Tuning an antibody Fv against a LytTR family regulator

The starting design was an antibody Fv, a pair of heavy chain (HC) and light chain (LC) variable domains, set against a LytTR family transcriptional regulator from Pedobacter sp.

Target sequence: MLFNKIYMNSIQLPGYANLTAIKLIVWLEGEANYTRVHYQDGTTTLVTKSLNHFEQYGHFVRVHRSIMVNSVYVHEFTSNKGRSGLLRLSTGTRVPVSRTHLPMVGSLFGVKQ

Starting design: VH: EVQLQQSGAELVKPGASVKLSCTASGFTSTNQLTHWVKQRPEQGLEWIGRIDFEEGKAKYDPKFQGKATITADTSSNSAYLQLSSLTSEDTAVYYCSREGALPGPYYWGQGTLVTVSA VL: DIQMTQSPSSLSASLGGKVTITCKASQDLLVNVAWYQHKPGKGPRLLIHYVSDLQPGIPSRFSGSGSGRDYSFSISNLEPEDIATYYCLQTLMGSTFGGGTKLEIK

In silico complex, binder last:
Amino acid sequence: MLFNKIYMNSIQLPGYANLTAIKLIVWLEGEANYTRVHYQDGTTTLVTKSLNHFEQYGHFVRVHRSIMVNSVYVHEFTSNKGRSGLLRLSTGTRVPVSRTHLPMVGSLFGVKQ
Amino acid sequence: EVQLQQSGAELVKPGASVKLSCTASGFTSTNQLTHWVKQRPEQGLEWIGRIDFEEGKAKYDPKFQGKATITADTSSNSAYLQLSSLTSEDTAVYYCSREGALPGPYYWGQGTLVTVSA
Amino acid sequence: DIQMTQSPSSLSASLGGKVTITCKASQDLLVNVAWYQHKPGKGPRLLIHYVSDLQPGIPSRFSGSGSGRDYSFSISNLEPEDIATYYCLQTLMGSTFGGGTKLEIK
Repeated sequence: MLFNKIYMNSIQLPGYANLTAIKLIVWLEGEANYTRVHYQDGTTTLVTKSLNHFEQYGHFVRVHRSIMVNSVYVHEFTSNKGRSGLLRLSTGTRVPVSRTHLPMVGSLFGVKQ
Repeated sequence: EVQLQQSGAELVKPGASVKLSCTASGFTSTNQLTHWVKQRPEQGLEWIGRIDFEEGKAKYDPKFQGKATITADTSSNSAYLQLSSLTSEDTAVYYCSREGALPGPYYWGQGTLVTVSA
Repeated sequence: DIQMTQSPSSLSASLGGKVTITCKASQDLLVNVAWYQHKPGKGPRLLIHYVSDLQPGIPSRFSGSGSGRDYSFSISNLEPEDIATYYCLQTLMGSTFGGGTKLEIK
């Protein structure tokens, strides 16, 4: 079935009344049924929804079972012979890319040969 | 508040090399990417590449691989664009640009005209 | 490499009117698209980042939209100061400018 992504400038985080500008969200960290939202200023917000809740937003790319990144912040992608990968974000944060996500991440951020 | 000052116009001969500079002043963000952009007369903008001051690692559009060399000097807060083996197709205005708090070119220099003429 | 096809290459429109410029990418950009205004003798000016995020100081008559591979930029209530060349830029993998759209107001 076709899956439509949401592309909005701001979202209401689960459990919070105020809108949050998506451009300030750098990456998302899954913690069981919770998600830790990491901002550009280094602060975080804990929300009572799993990472799957955030898959509806087209800004975020799943790179690991417990990690999504905001594509706007991806600075560099390197791959270890198709077995694993590393993303360096513009904030300096480095996140792993699992093997199952390498094809998608490589397609988006890698240099094609 | 951030200001980018580019070096002055260059008149150079075919086959020579030229090195352009771009120096930032004022408050700079923690993002240290500097971009270089080319515009030939009556043509559009072309992205040449970018450099990360902290790692000193440059990335290029394939079209400019071998033509352009981007370097940086953290101590002077300057980035450089070297163009080699100049031809008439290298006659253009060259802009430098720095990113702001968010990714993407935001601050722009005034541009440097390079004229390649026999 | 990502190709950006911008259209039209030139526009002529009346004061107070509306124009729309499009960019089509060779792959999904995940909203990594910016729009620039460029006037002779000056460096480019960032108008819109992140598809539709209007930069501070830019009038609300400028707008952007799109997703995937297809993006649009519009100027409503055209003013004489809007005479310029406009460019889309993909920022997902390196960067690539569209071919530009020269806007004239008659």

All structures and binding changes here were computed, with nothing measured in the lab. Binder residues are marked HC or LC, and unmarked residues belong to the target. Numbering runs sequentially along each chain and follows no antibody scheme.

In the starting model, the heavy chain's CDR-H2 loop faced a charged patch. HC Asp52 formed a salt bridge with Arg88, HC Glu55 paired with Arg88 and Arg94, and HC Lys57 paired with Glu76. Nearby, HC Leu33 rested on His75 while HC Arg50 hydrogen-bonded to that residue's backbone. From CDR-H3, HC Leu102 met Lys23 and HC Pro103 lay against Val72 and Tyr73.

The light chain covered a more mixed surface. LC Tyr50 sat against Ile22, Lys23 and Val72, and LC Asp53 balanced the charge of Lys23. LC Asn32 hydrogen-bonded to Ser71, while LC Leu30 and LC Leu92 reached the hydrophobic helix residues Leu108 and Phe109, respectively.

1. LC Met93Ser appeared beneficial to predicted binding and was carried into the parent sequence, the best design so far. In CDR-L3, the methionine had only grazed Leu108, Phe109 and Gly110, and the serine did the same. A small polar side chain may have been easier to accommodate there, but these contacts did not explain the gain.

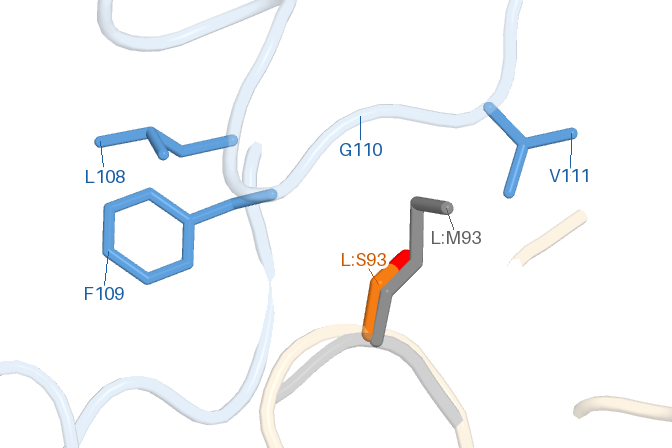
LC Met93Ser beside Leu108, Phe109, Gly110 and Val111, with the old side chain in gray, the new one in orange and target residues in blue. These views use one predicted model apiece and draw its polar contacts as dashes; the text follows the consensus of the predictions, so the two can differ.

2. For HC Leu33Phe, the predicted effect on binding was neutral, and the parent sequence stayed as it was. The ring in CDR-H1 leaned on His75 just as leucine had. HC Pro103 picked up His75 and Ser90, and HC Asn31 bonded to the Ser90 backbone, but HC Arg50 lost its bond to His75 and HC Glu55 no longer lay against Arg88. The gains and losses may have cancelled.

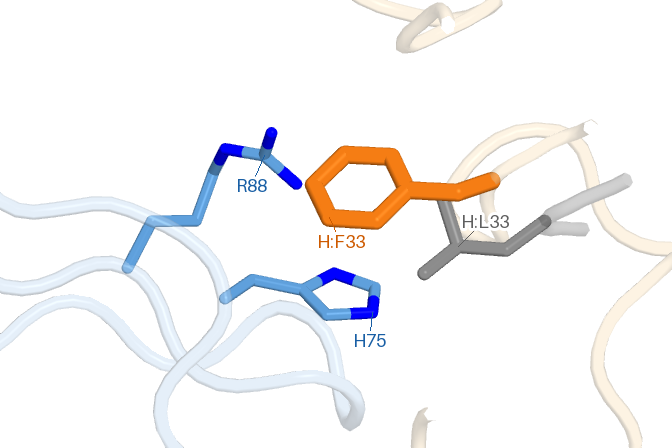
HC Leu33Phe with target residues His75 and Arg88.

3. The HC Asn31Arg mutant, modelled with the target, was seemingly a stronger binder and became the parent sequence. Asparagine at this CDR-H1 position had made no lasting contact, whereas arginine lay along Thr91 and Gly92. Its length probably let it reach a surface that asparagine could not. Elsewhere, the HC Ala101 backbone gained a hydrogen bond to Gln40, and HC Arg50 came close to the similarly charged Arg88.

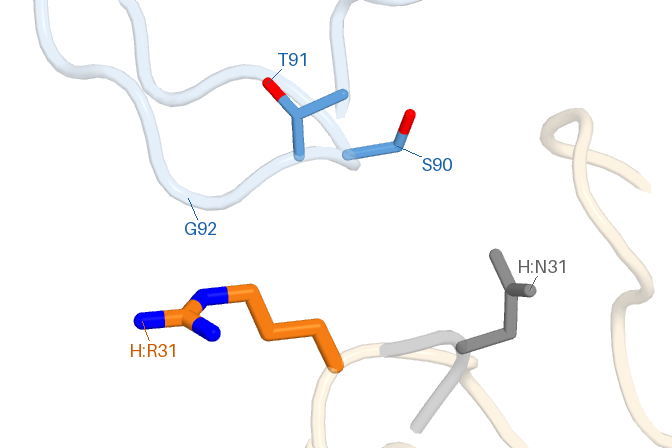
HC Asn31Arg near Ser90, Thr91 and Gly92, with the earlier binder overlaid on the new pose.

4. Once HC Leu33Phe was made in this new background, the predicted interaction remained about that of the parent sequence, and leucine stayed. Phenylalanine again rested on His75. HC Arg50 moved away from Arg88, but HC Asp52 approached Glu76, trading one like-charge pairing for another. The Gln40 bond and the packing of HC Glu55 against Arg88 were also lost. Extra bulk again seemed to buy nothing.

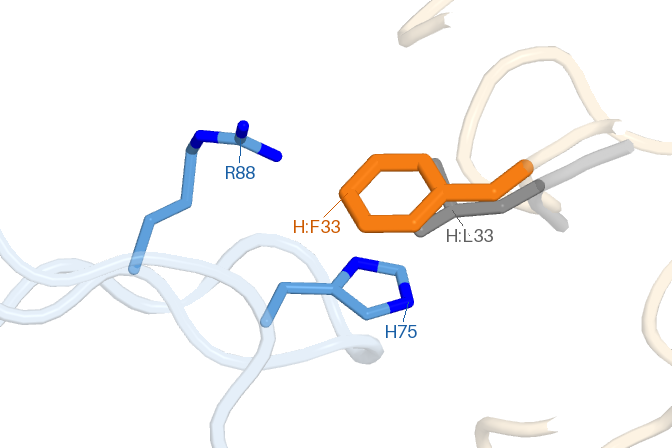
HC Leu33Phe in the HC Arg31 background, beside His75 and Arg88.

5. For HC Leu33Asn + HC Asp52Ser + LC Leu30Val + LC Tyr50Ser, predicted binding was far weaker than that of the parent sequence, and the mutant was dropped. It could not be placed reliably on the target, so only the old contacts offered clues. The substitutions removed an acid paired with Arg88, a hydrophobic partner for His75 and a ring covering Lys23 and Val72, and shortened the side chain against Ser71 and Leu108. Any of these could have contributed.

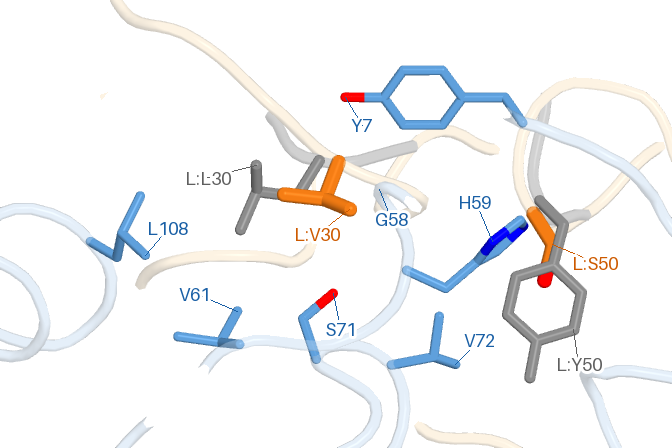
LC Leu30Val + LC Tyr50Ser overlaid on the parent's pose, with target residues including His59, Ser71, Val72 and Leu108.

6. HC Leu102Val appeared detrimental to predicted binding and was not kept. In the parent sequence, this CDR-H3 leucine only brushed Lys23, Gln40, Val72 and Tyr73, and the shorter valine held no consistent contact at all. HC Arg31 also lost Thr91, and the Gln40 bond disappeared. Leucine's reach may have helped seat the loop even without tight packing.

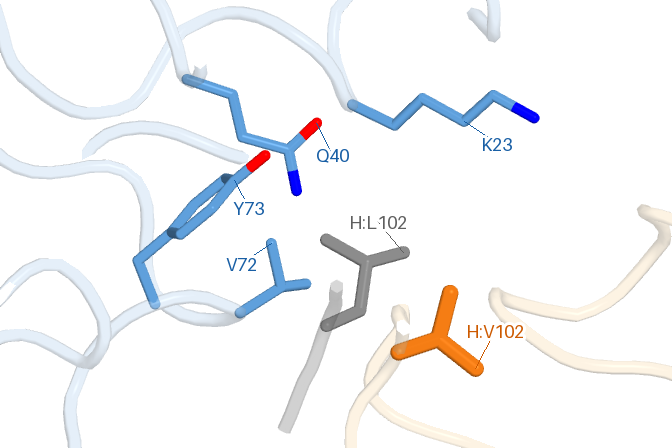
HC Leu102Val with Lys23, Gln40, Val72 and Tyr73.

7. The computed effect of HC Ala101Pro on binding was neutral, so alanine remained. Both residues hydrogen-bonded to Gln40 through the CDR-H3 backbone. Proline restricts a loop's shape but retains the backbone carbonyl, which probably explains why the contact survived.

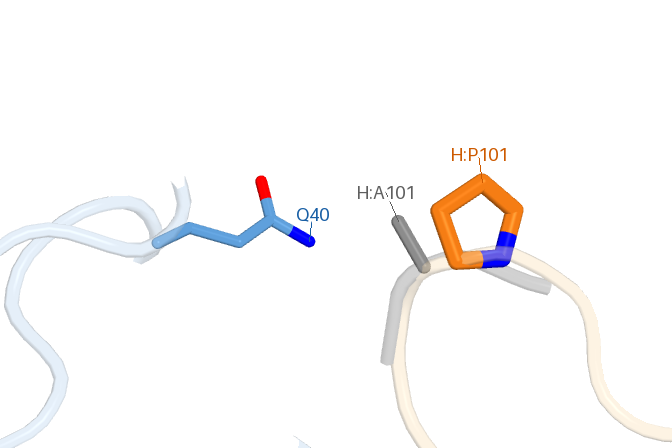
HC Ala101Pro next to Gln40.

8. Modelled in the complex, the HC Glu99Ser mutant was seemingly a weaker binder and was set aside. The CDR-H3 glutamate had made only glancing contact with His75, and serine lost even that. HC Leu102 settled onto Val72, but the Gln40 bond went missing. The longer, acidic side chain may have supported the loop's position near His75, though the direct contact was too faint to settle the matter.

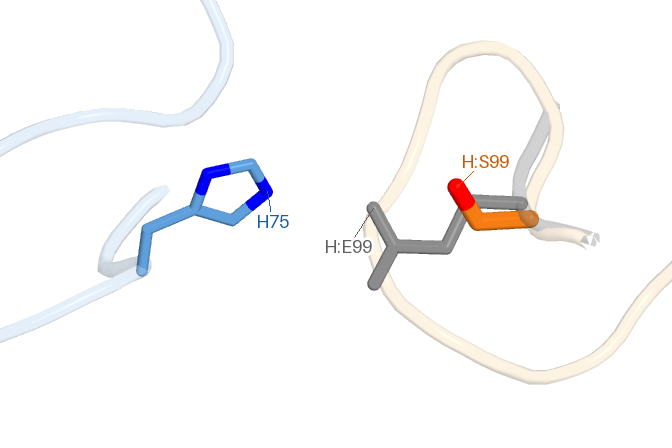
HC Glu99Ser next to His75.

9. Once HC Arg31Asn + HC Glu55Asp + HC Glu99Thr + LC Asn32His was introduced, the predicted interaction was severely undermined, and the parent sequence stood. No dependable binding arrangement emerged. The set undid the extension toward Thr91 and Gly92, shortened the acid serving Arg88 and Arg94, removed the glutamate near His75, and put a ring where asparagine had bonded to Ser71. Their separate costs could not be untangled.

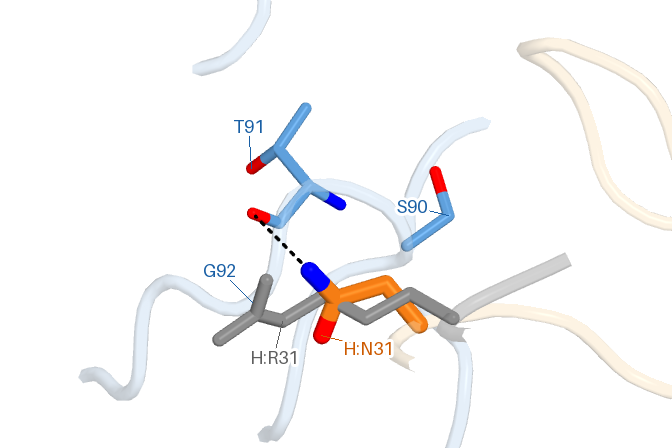
HC Arg31Asn with Ser90, Thr91 and Gly92.

10. With HC Asp52Glu + HC Glu55Gln + LC Asp53Asn + LC Ser93Gly, computed binding was much weaker than that of the parent sequence, and nothing was carried forward. The mutant's placement was uncertain. Acids that had paired with Arg88, Arg94 and Lys23 became neutral amides, and another partner of Arg88 grew longer. Glycine also replaced LC Ser93, which by now touched Phe109 and bonded to its backbone. Lost charge pairing was a plausible cause, though it was not tested alone.

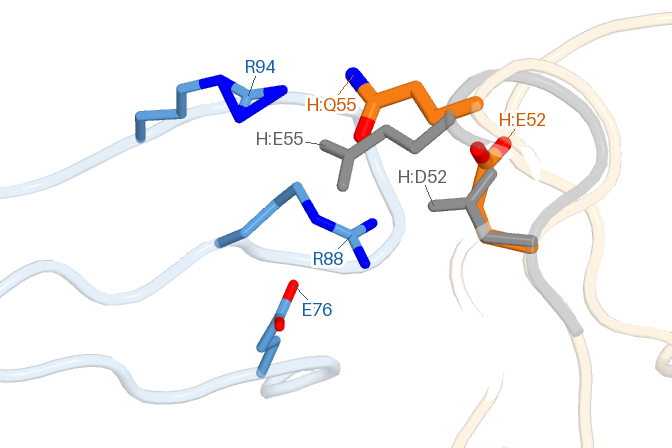
HC Asp52Glu + HC Glu55Gln overlaid on the parent's pose, near Glu76, Arg88 and Arg94.

11. HC Leu33Tyr appeared inconsequential for predicted binding, and leucine was retained. Tyrosine kept the packing against His75 and added hydrogen bonds to the His75 backbone and to Arg88. Such bonds often just replace bonds to water, which may be why they brought no benefit. Leucine, phenylalanine and tyrosine all seemed to cover His75 adequately.

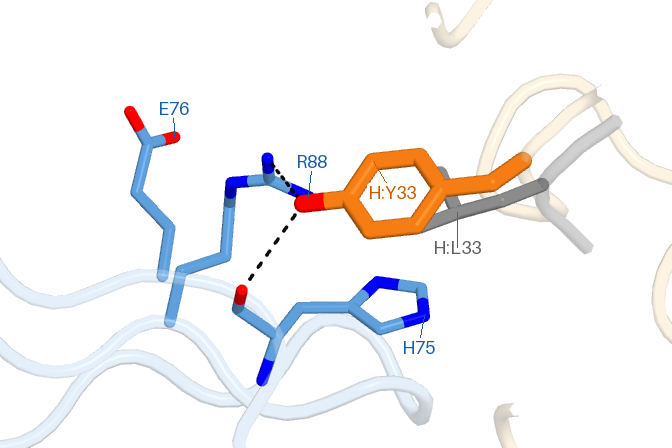
HC Leu33Tyr with His75, Glu76 and Arg88.

12. For LC Asp28Ser, the predicted effect on binding was unfavorable, so aspartate stayed. This CDR-L1 residue had skimmed Tyr7 and Leu108, while serine made only a faint contact with the target's Leu2. Those marginal contacts did not account for the decline.

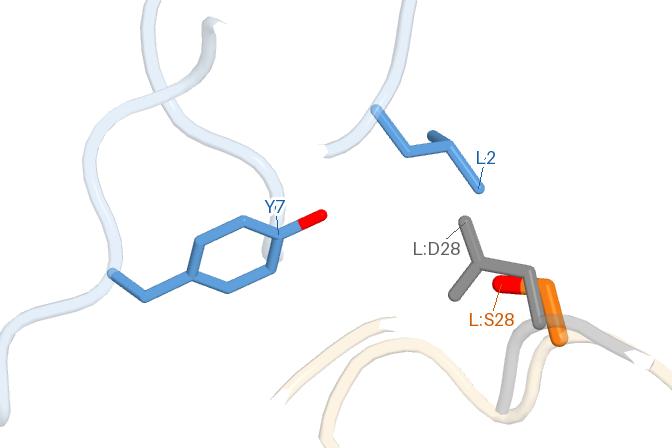
LC Asp28Ser with the target's Leu2 and Tyr7.

13. The HC Lys57Arg + HC Pro103Asn + LC Gln27Asn + LC Leu92Val mutant, modelled with the target, was seemingly a stronger binder and became the parent sequence. HC Lys57 had by then lost its steady hold on Glu76, and arginine restored the salt bridge. HC Asn103 gave up proline's packing on Tyr73 but stayed against Val72 and hydrogen-bonded to the backbones of Val72 and Val74. Unlike proline, asparagine can donate such bonds from both its backbone and its side chain. LC Asn27 bonded to the backbone of Ser107, which glutamine had only brushed. LC Val92 kept Phe109 but released Leu108, which LC Asp28 now covered. LC Leu30 also reached Val61 and LC Asn32 bonded to the Ser71 backbone, although the Gln40 bond was lost. The new polar contacts probably helped, but no single substitution could be credited.

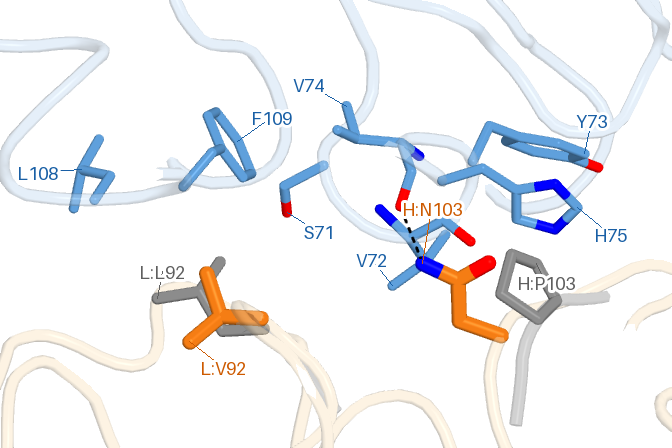
HC Pro103Asn + LC Leu92Val with Ser71 through His75, Leu108 and Phe109.

14. Once LC Asn32Arg was made, the predicted interaction was badly undermined, and the mutant was discarded. The CDR-L1 asparagine had nestled against Ser71 and Val72, bonding to both the side chain and backbone of Ser71. Arginine kept Val72 and bonded to the Ser71 and Val74 backbones, but lost the side-chain bond and close fit with Ser71. HC Asn103 also lost its packing on Val72, HC Glu99 its bond to His75, and LC Ile2 its contact with Val111. New salt bridges, from HC Lys59 to Glu76 and LC Asp1 to Lys112, did not compensate. The long, charged side chain probably disturbed a closely fitted part of the interface.

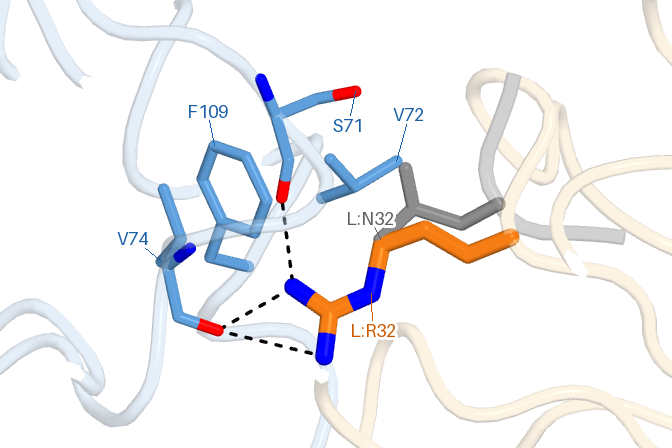
LC Asn32Arg with Ser71, Val72, Val74 and Phe109.

15. For HC Asp52Glu + LC Asn27Tyr + LC Tyr50Gly + LC Asp53Thr, predicted binding was far weaker than that of the parent sequence, which was retained. The modelling found no convincing way to seat this mutant. LC Tyr50 had covered Ile22, Lys23, His59 and Val72 and bonded to Asn70, a role that glycine has no side chain to fill. The other substitutions removed the acid facing Lys23, replaced the amide bonded to Ser107 and lengthened a partner of Arg88. The damage may well have been shared among them.

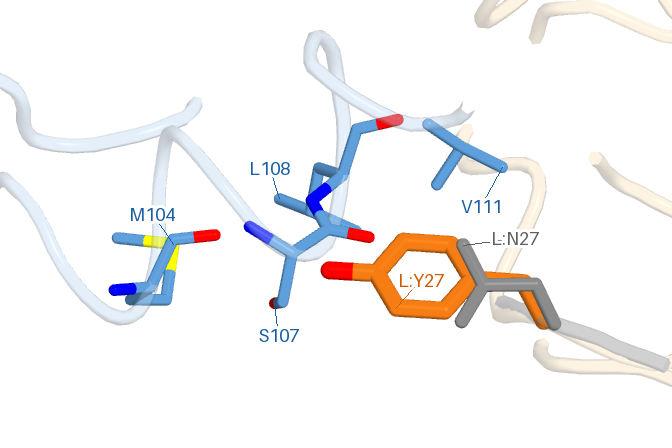
LC Asn27Tyr overlaid on the parent's pose, near Met104, Ser107, Leu108 and Val111.

16. HC Arg31Lys appeared inconsequential for predicted binding, and arginine stayed. Lysine still lay against Thr91, though not Gly92, and HC Glu55 lost its salt bridge with Arg88. Since both long, basic residues performed alike and asparagine had done worse, reaching Thr91 may have been what mattered.

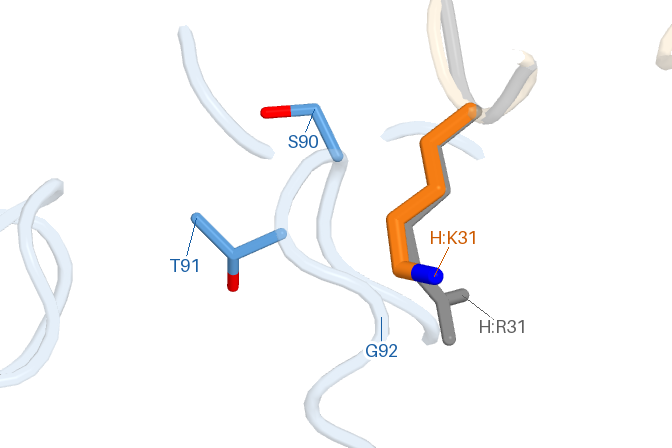
HC Arg31Lys with Ser90, Thr91 and Gly92.

The best design overall was mutant 13, which had a confidently modelled interface and was predicted to bind far better than the starting design. It carried HC Asn31Arg + HC Lys57Arg + HC Pro103Asn + LC Gln27Asn + LC Leu92Val + LC Met93Ser.

Final design: VH: EVQLQQSGAELVKPGASVKLSCTASGFTSTRQLTHWVKQRPEQGLEWIGRIDFEEGRAKYDPKFQGKATITADTSSNSAYLQLSSLTSEDTAVYYCSREGALNGPYYWGQGTLVTVSA VL: DIQMTQSPSSLSASLGGKVTITCKASNDLLVNVAWYQHKPGKGPRLLIHYVSDLQPGIPSRFSGSGSGRDYSFSISNLEPEDIATYYCLQTVSGSTFGGGTKLEIK

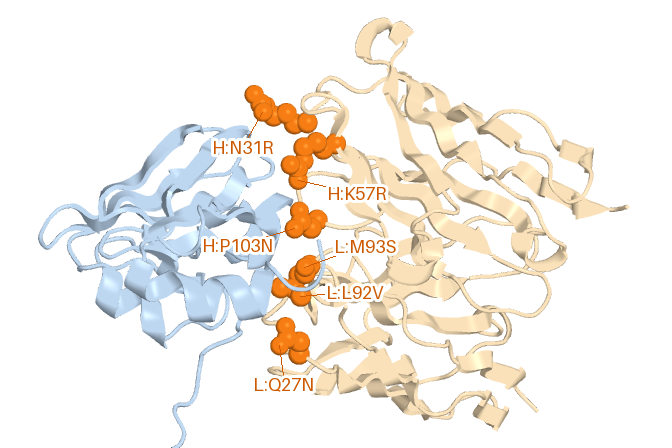
The final complex, with the target in pale blue, the binder in pale orange and side chains that differ from the start as orange spheres.

For this target, the predictions favored compact hydrogen-bonding side chains along Ser71 to Val74, namely asparagine at LC 32 and, as part of a group of substitutions, at HC 103. Around them, the best design kept an aromatic ring at LC 50 over Lys23 and Val72, and aliphatic residues at LC 30 and LC 92 against Leu108 and Phe109. It also matched the target's charges, with acids at HC 52, HC 55 and LC 53 facing Arg88, Arg94 and Lys23, and arginine at HC 57 facing Glu76. Those packing and charge positions were only changed in combination, so their individual importance remained uncertain.

Single substitutions pointed to a long, basic residue at HC 31 and serine over methionine at LC 93, while HC 33 accepted leucine or an aromatic ring. The predictions argued against arginine at LC 32, against removing several salt bridges or packing side chains together, and against trimming HC Glu99, HC Leu102 or LC Asp28, even when their contacts looked slight.